# Editing a minibinder against a DUF305 protein

The target was a DUF305 domain-containing protein from Methylobacteriaceae, possibly a single domain of the full protein. Its binding site was mostly helical and rich in methionine, with aromatic residues and a polar, charged stretch.

Target sequence: MQGGEHSRGMQGGSMQGMQGQSAQGMQGMTMQNMNQVQQEFHASMQKMNQEMMQGMMDPDPGKAWMKQMIAHHQGAVEMSEIVLKHSKDDDVVKEARKTKEQNEKDMKELQAELRRKER

The binder began as a 64-residue design with three helices: SSDDDAEDAANFRRVLPRMSRRSAESLARSYRLALAVMGDPDSPAAREIREFYRVVEGELRRNP

The two are predicted to dock like this:
Amino acid sequence: MQGGEHSRGMQGGSMQGMQGQSAQGMQGMTMQNMNQVQQEFHASMQKMNQEMMQGMMDPDPGKAWMKQMIAHHQGAVEMSEIVLKHSKDDDVVKEARKTKEQNEKDMKELQAELRRKER
Amino acid sequence: SSDDDAEDAANFRRVLPRMSRRSAESLARSYRLALAVMGDPDSPAAREIREFYRVVEGELRRNP
């Protein structure tokens, strides 16, 4: 994991009021015991992976690749939305908004490319 | 389940070699921000997102 390049402390403001739950030391945490933020990220990952698998089914390798990439960029947009929903840290919010916009642009470019191949 | 998570990461790894640097950077940033907000590094969601982050970072290193 190479997340240390900027050393930004992006923990501020997350999970307001849920600190005690994560601090309980729940071992083998299940889906039923995840806090709301973790549940939202988990659901987003499951949706992304399902869409990726569906895109993989396209018999045209180029279209299959584009569909899988679209699924990943859509997933990234959704994850940024979750960050924006749960963070009050101005730097985190600013970066999440920028990241969302970048992934939306990449996704729309791939969608346009896919439509051209499907004509 | 953990077998489904490993398969998902393997599928992602197979699609990455054709990813542009801009796309890889966008995905990496989204995964890093998600990990920063979650707080619990051992949750199922955090572990899966970290694996995807590791995979995209490997692609960024191969395509500097």

All structures and binding effects here were computed, not measured. Each variant was compared with the baseline, the best design up to that point.

## 1. R29E + G39A

The predicted binding verdict on R29E + G39A was much worse, and no reliable pose emerged. Binder R29 had only grazed target E95, T99 and Q102, while loop residue G39 had no stable contact. A glutamate near E95 may have been repelled, or the loop may have needed glycine's flexibility.

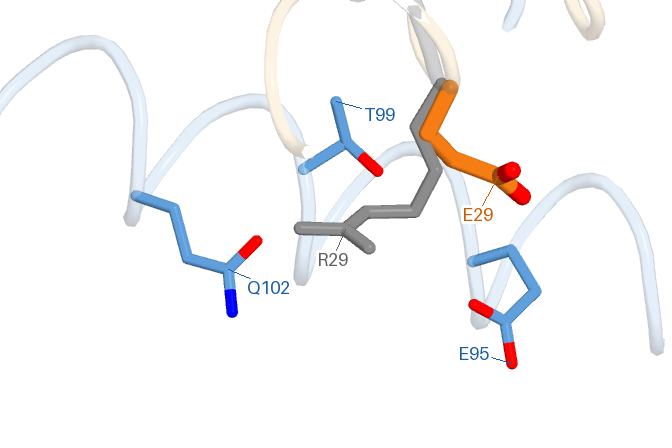
R29E near target E95, T99 and Q102, with the old side chain gray, the new one orange and target residues blue. The close-ups each come from a single predicted structure, whose polar contacts are dashed; the text follows the consensus of the predictions, so the two can differ.

## 2. S23V + E48D + R50E + E57F

S23V + E48D + R50E + E57F was predicted to be highly detrimental, leaving no trustworthy pose. Of these binder residues, only E48 had been firmly engaged, resting on target M45 and hydrogen bonding to N49. S23 had brushed target H73 and D106. With so many edits, the cause stayed unclear.

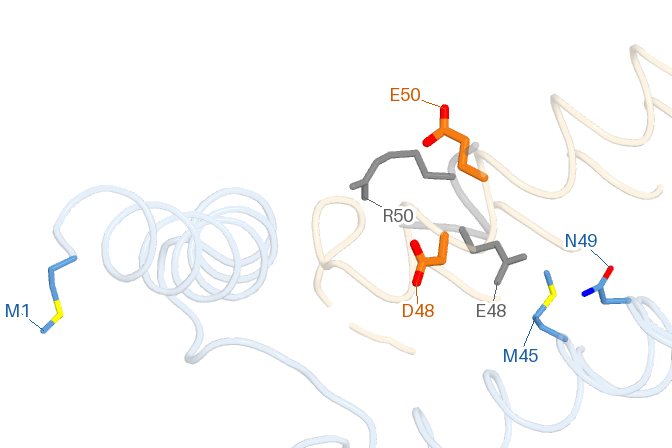
E48D and R50E with target M1, M45 and N49.

## 3. F12D + S23N

With F12D + S23N, predicted binding deteriorated sharply, and the binder could not be placed with confidence. Its F12 had packed against target H72. Swapping that ring for a small, charged group probably made burial costly, though S23N may have contributed.

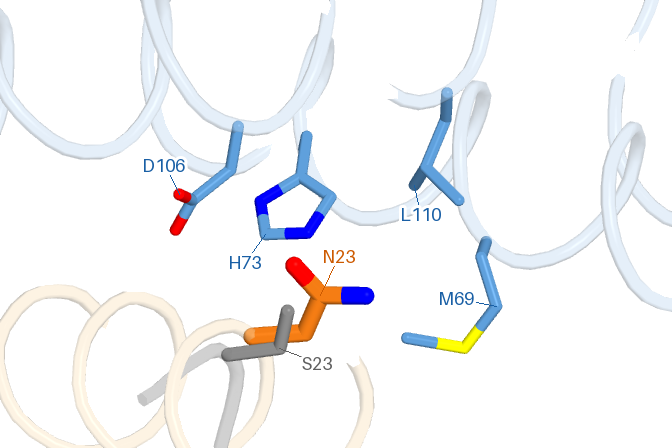
S23N with target M69, H73, D106 and L110.

## 4. M19W + A36D + F52M + Y53R

Once it carried M19W + A36D + F52M + Y53R, the binder was expected to hold far more loosely, with no dependable pose. Its M19 had touched target M69, and its F52 had lain against target M45, M48 and H72. Crowding by tryptophan or loss of the ring at 52 could have mattered, as could the new charges.

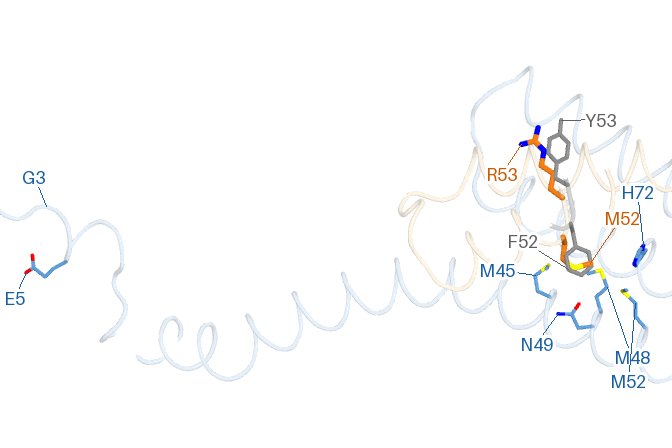
F52M and Y53R with target residues including M45, M48 and H72.

## 5. D8Y + S30A

D8Y + S30A made the modelled binder much stickier and became the baseline. On helix 1, D8 had hydrogen bonded to target N49. Y8 gave up that bond but packed across target N49, M52 and M53, and methionine's flexible, nonpolar side chain generally suits an aromatic partner. On helix 2, A30 kept serine's contact with target A76 while shedding a hydroxyl. Either edit could have helped.

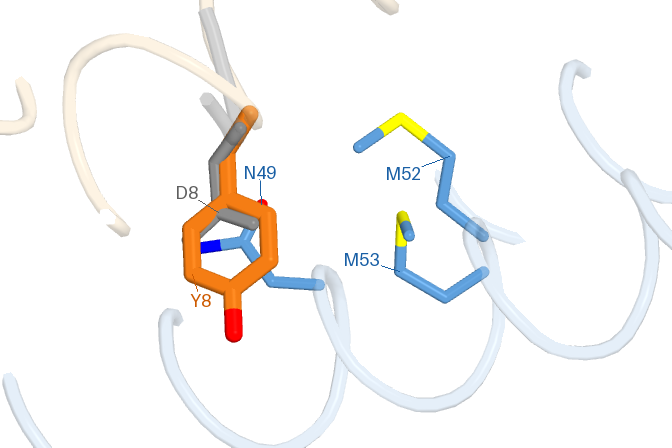
D8Y with target N49, M52 and M53.

## 6. S26Y + I49V

Introducing S26Y + I49V brought a decline in predicted binding. Binder Y26 reached target Q102 and D106 and kept the backbone hydrogen bond with N103, but lost serine's other bond to that residue. On helix 3, I49 had touched target F41, M45 and M79, whereas the shorter valine reached only M45. Looser hydrophobic packing was a plausible cost.

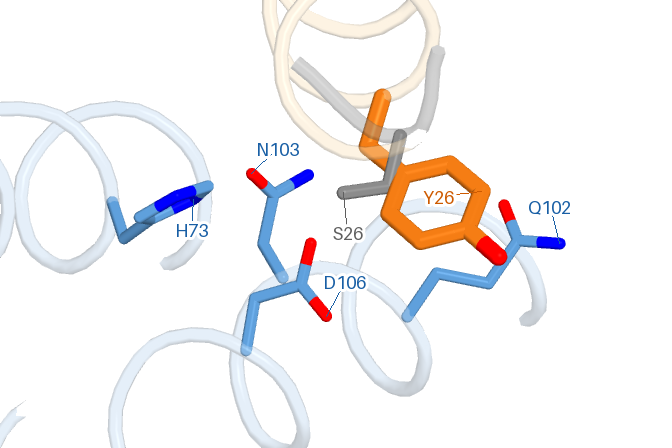
S26Y with target H73, Q102, N103 and D106.

## 7. N11I + R32H

For N11I + R32H, the computed verdict was steady, and the baseline stayed. Binder I11 extended asparagine's contact with target M52 to M53 and M56, while H32 lost arginine's salt bridge to target E95. A gain and a loss may have cancelled, or neither mattered much.

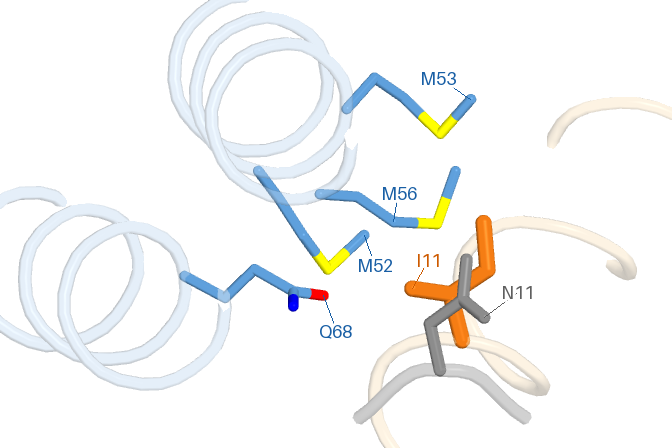
N11I with target M52, M53, M56 and Q68.

## 8. N11Y + V15L

N11Y + V15L was predicted to be beneficial, and both edits were carried forward. Binder Y11 covered target M52, M53 and M56, adding another ring to that methionine patch. L15 kept valine's partners, target W65, Q68 and M69, and the backbone hydrogen bond with W65, perhaps filling the space better. Polar contacts shifted too, with binder S23 bonding to target H73 instead of D106.

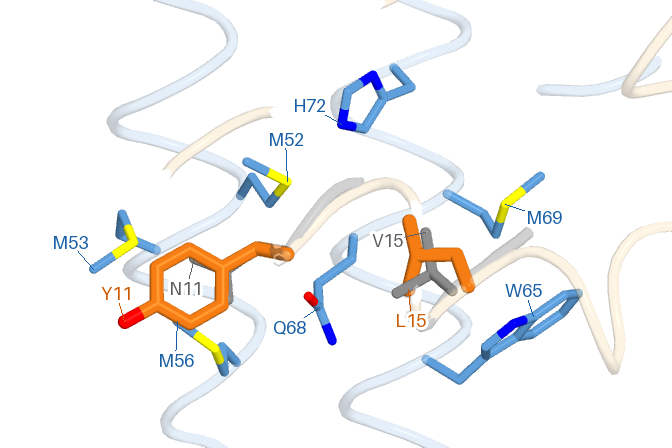
V15L and N11Y with target residues including M52, M53, M56, W65 and M69.

## 9. R14A + L27R

Under R14A + L27R, modelled binding fell far below the baseline. Binder R14 had only skimmed target M56, but L27 had nestled against target H72 and H73. R27 hydrogen bonded to H73, while binder S23 lost its bond there and S26 lost bonds to target N103 and D106. The long, charged side chain probably unsettled this network.

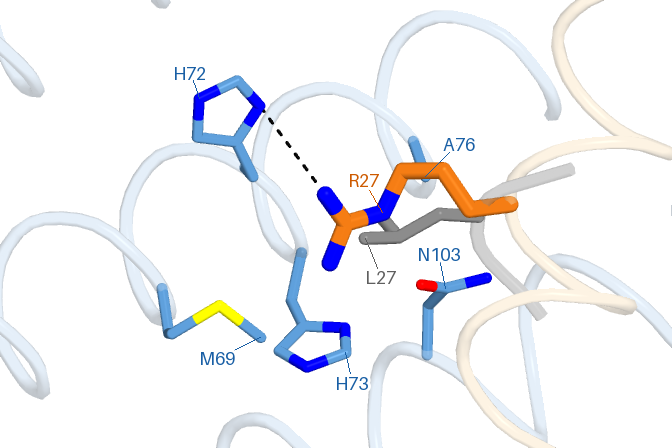
L27R with target M69, H72, H73, A76 and N103.

## 10. R14P + L15G

With R14P + L15G in place, the binder was predicted to grip much more loosely. G15 retained none of leucine's contacts with target W65, Q68 and M69, and binder Y8 came away from target N49, M52 and M53. Proline and glycine both tend to destabilize helices, so helix 1 may have lost its shape along with an anchor.

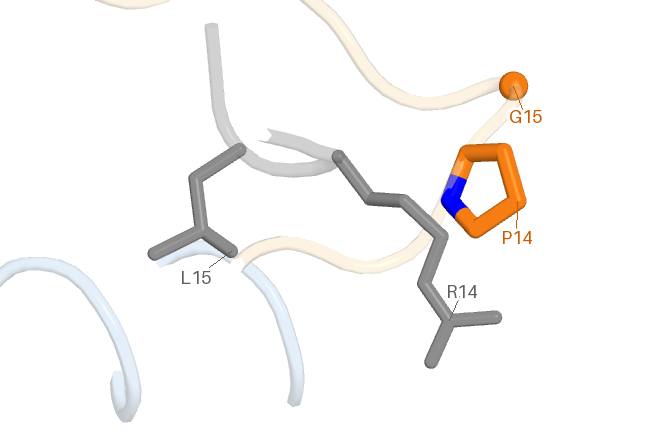
L15G and R14P, with the old binder laid onto the new pose and no target residue close enough to draw.

## 11. L15V + A34V

L15V + A34V left the binder far less sticky in the prediction. The restored V15 packed only on target W65, and binder Y11 lost target M53. V34 added target M79 to alanine's contact with F41. Since valine at 15 had reached more partners in earlier designs, extra bulk at 34 may have shifted the binder, though the edits were not separated.

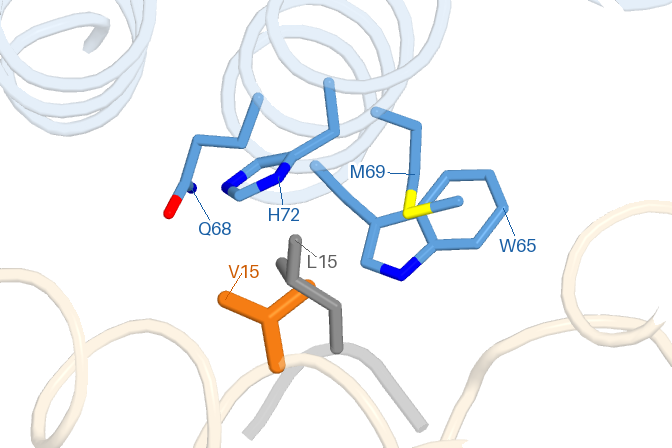
L15V with target W65, Q68, M69 and H72.

## 12. F12Y + S43M

Bringing in F12Y + S43M produced a steep drop in expected binding. Loop residue 43 still touched target Q38, but binder Y12 moved from target H72 to M52, and both Y8 and Y11 lost M52. The added hydroxyl may have fitted poorly, displacing the neighbouring rings.

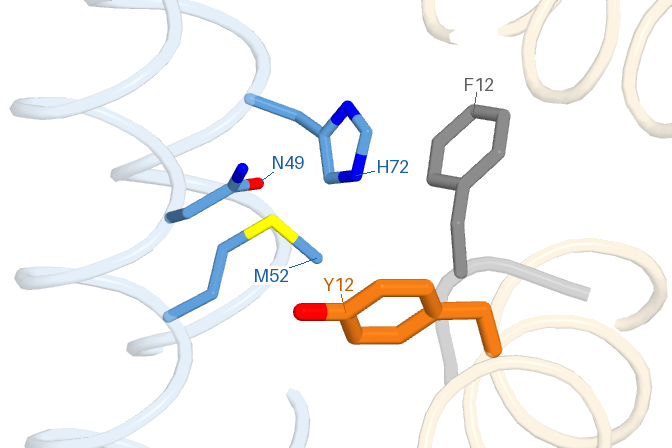
F12Y with target N49, M52 and H72.

## 13. E7A + M19A + E48A + F52H

The modelled verdict on E7A + M19A + E48A + F52H was improved, making this the new baseline. Binder H52 kept phenylalanine's packing on target M45 and M48 and formed a hydrogen bond with H72, so a polar ring seemed to suit this mixed surface. A48 stayed on target M45 without the bond to N49, A19 only grazed target W65 and M69, and position 7 remained out of steady contact. No single edit could be credited.

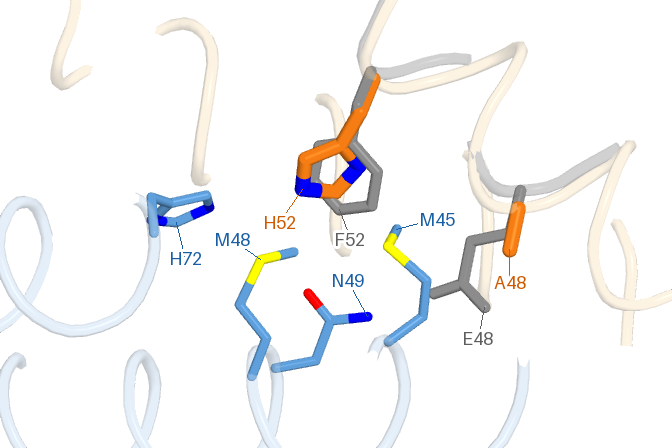
F52H and E48A with target M45, M48, N49 and H72, the old binder laid onto the new pose.

## 14. R18H + Y31K

R18H + Y31K came out as severely detrimental to predicted binding, with no credible pose. Binder R18 had lain against target W65, and Y31 against target M79. Histidine may have lacked arginine's reach, while lysine would have put a charge beside a nonpolar residue.

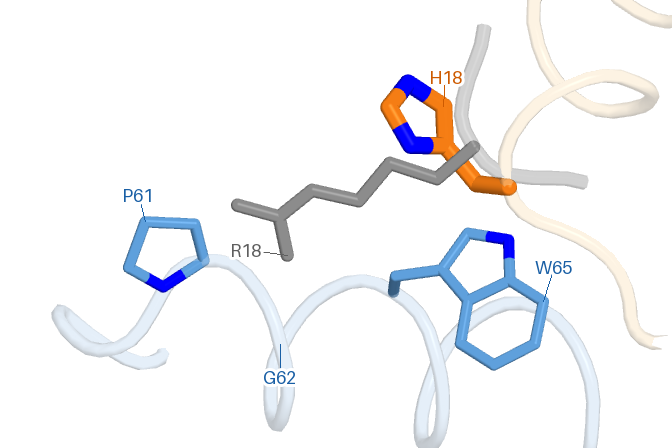
R18H with target P61, G62 and W65.

## 15. R29V + P41N

With R29V + P41N, computed binding held level, so neither edit was kept. Binder R29 had formed a salt bridge with target E95, but also sat near the like-charged K98. V29 packed on target E95 and T99, and binder R32 took over the bridge, perhaps compensating. Loop position 41 stayed at the fringe of target Q38.

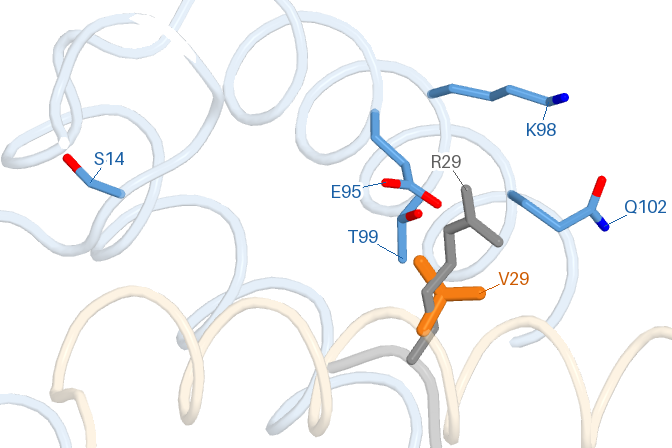
R29V with target S14, E95, K98, T99 and Q102.

## 16. Y11F + F12N

Given Y11F + F12N, the binder was expected to attach much more weakly. Its F11 kept target M56 but lost M52 and M53. N12 still touched target H72 and even hydrogen bonded to it, but that probably could not replace phenylalanine's broad nonpolar face. The missing hydroxyl at 11 may also have mattered.

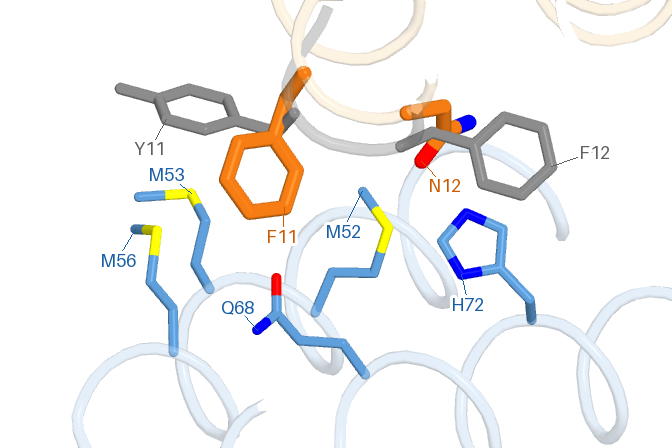
Y11F and F12N with target M52, M53, M56, Q68 and H72.

## The best design

Variant 13 was the best overall, with a confidently modelled interface and far better predicted binding than the start. It carried E7A + D8Y + N11Y + V15L + M19A + S30A + E48A + F52H.

Final sequence: SSDDDAAYAAYFRRLLPRASRRSAESLARAYRLALAVMGDPDSPAARAIREHYRVVEGELRRNP

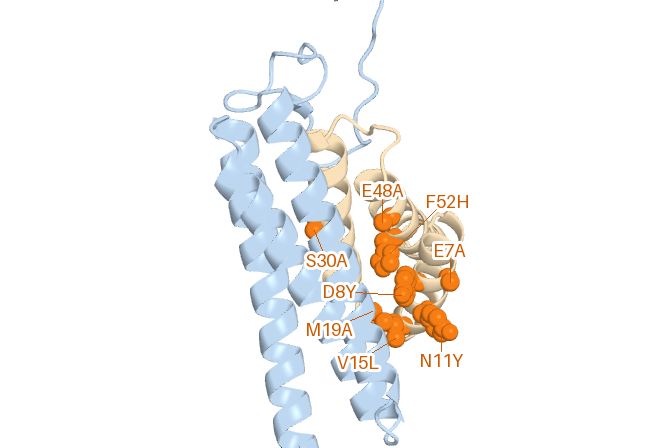
The final complex, with the target pale blue, the binder pale orange and side chains that differ from the start as orange spheres.

## What this target wants

On binder helix 1, the predictions favored tyrosines at 8 and 11 over the target's M52 and M53, phenylalanine at 12 against H72, and leucine at 15 against W65 and M69, with arginine at 18 also on W65.

On helix 2, they favored leucine at 27 by the target's histidines, tyrosine at 31 on M79, and alanines at 30 and 34 facing A76 and F41. Binder R22, S23 and S26 supplied polar contacts to the target's H73, N103, D106 and E109, while position 29 tolerated valine. On helix 3, the preferred design had isoleucine at 49 against target F41, M45 and M79, and histidine at 52 bonding to H72.

The predictions argued against replacing binder F12, putting charges at 27 or 31, shortening I49, or placing proline and glycine within helix 1. Because every variant combined edits, these preferences remain inferences.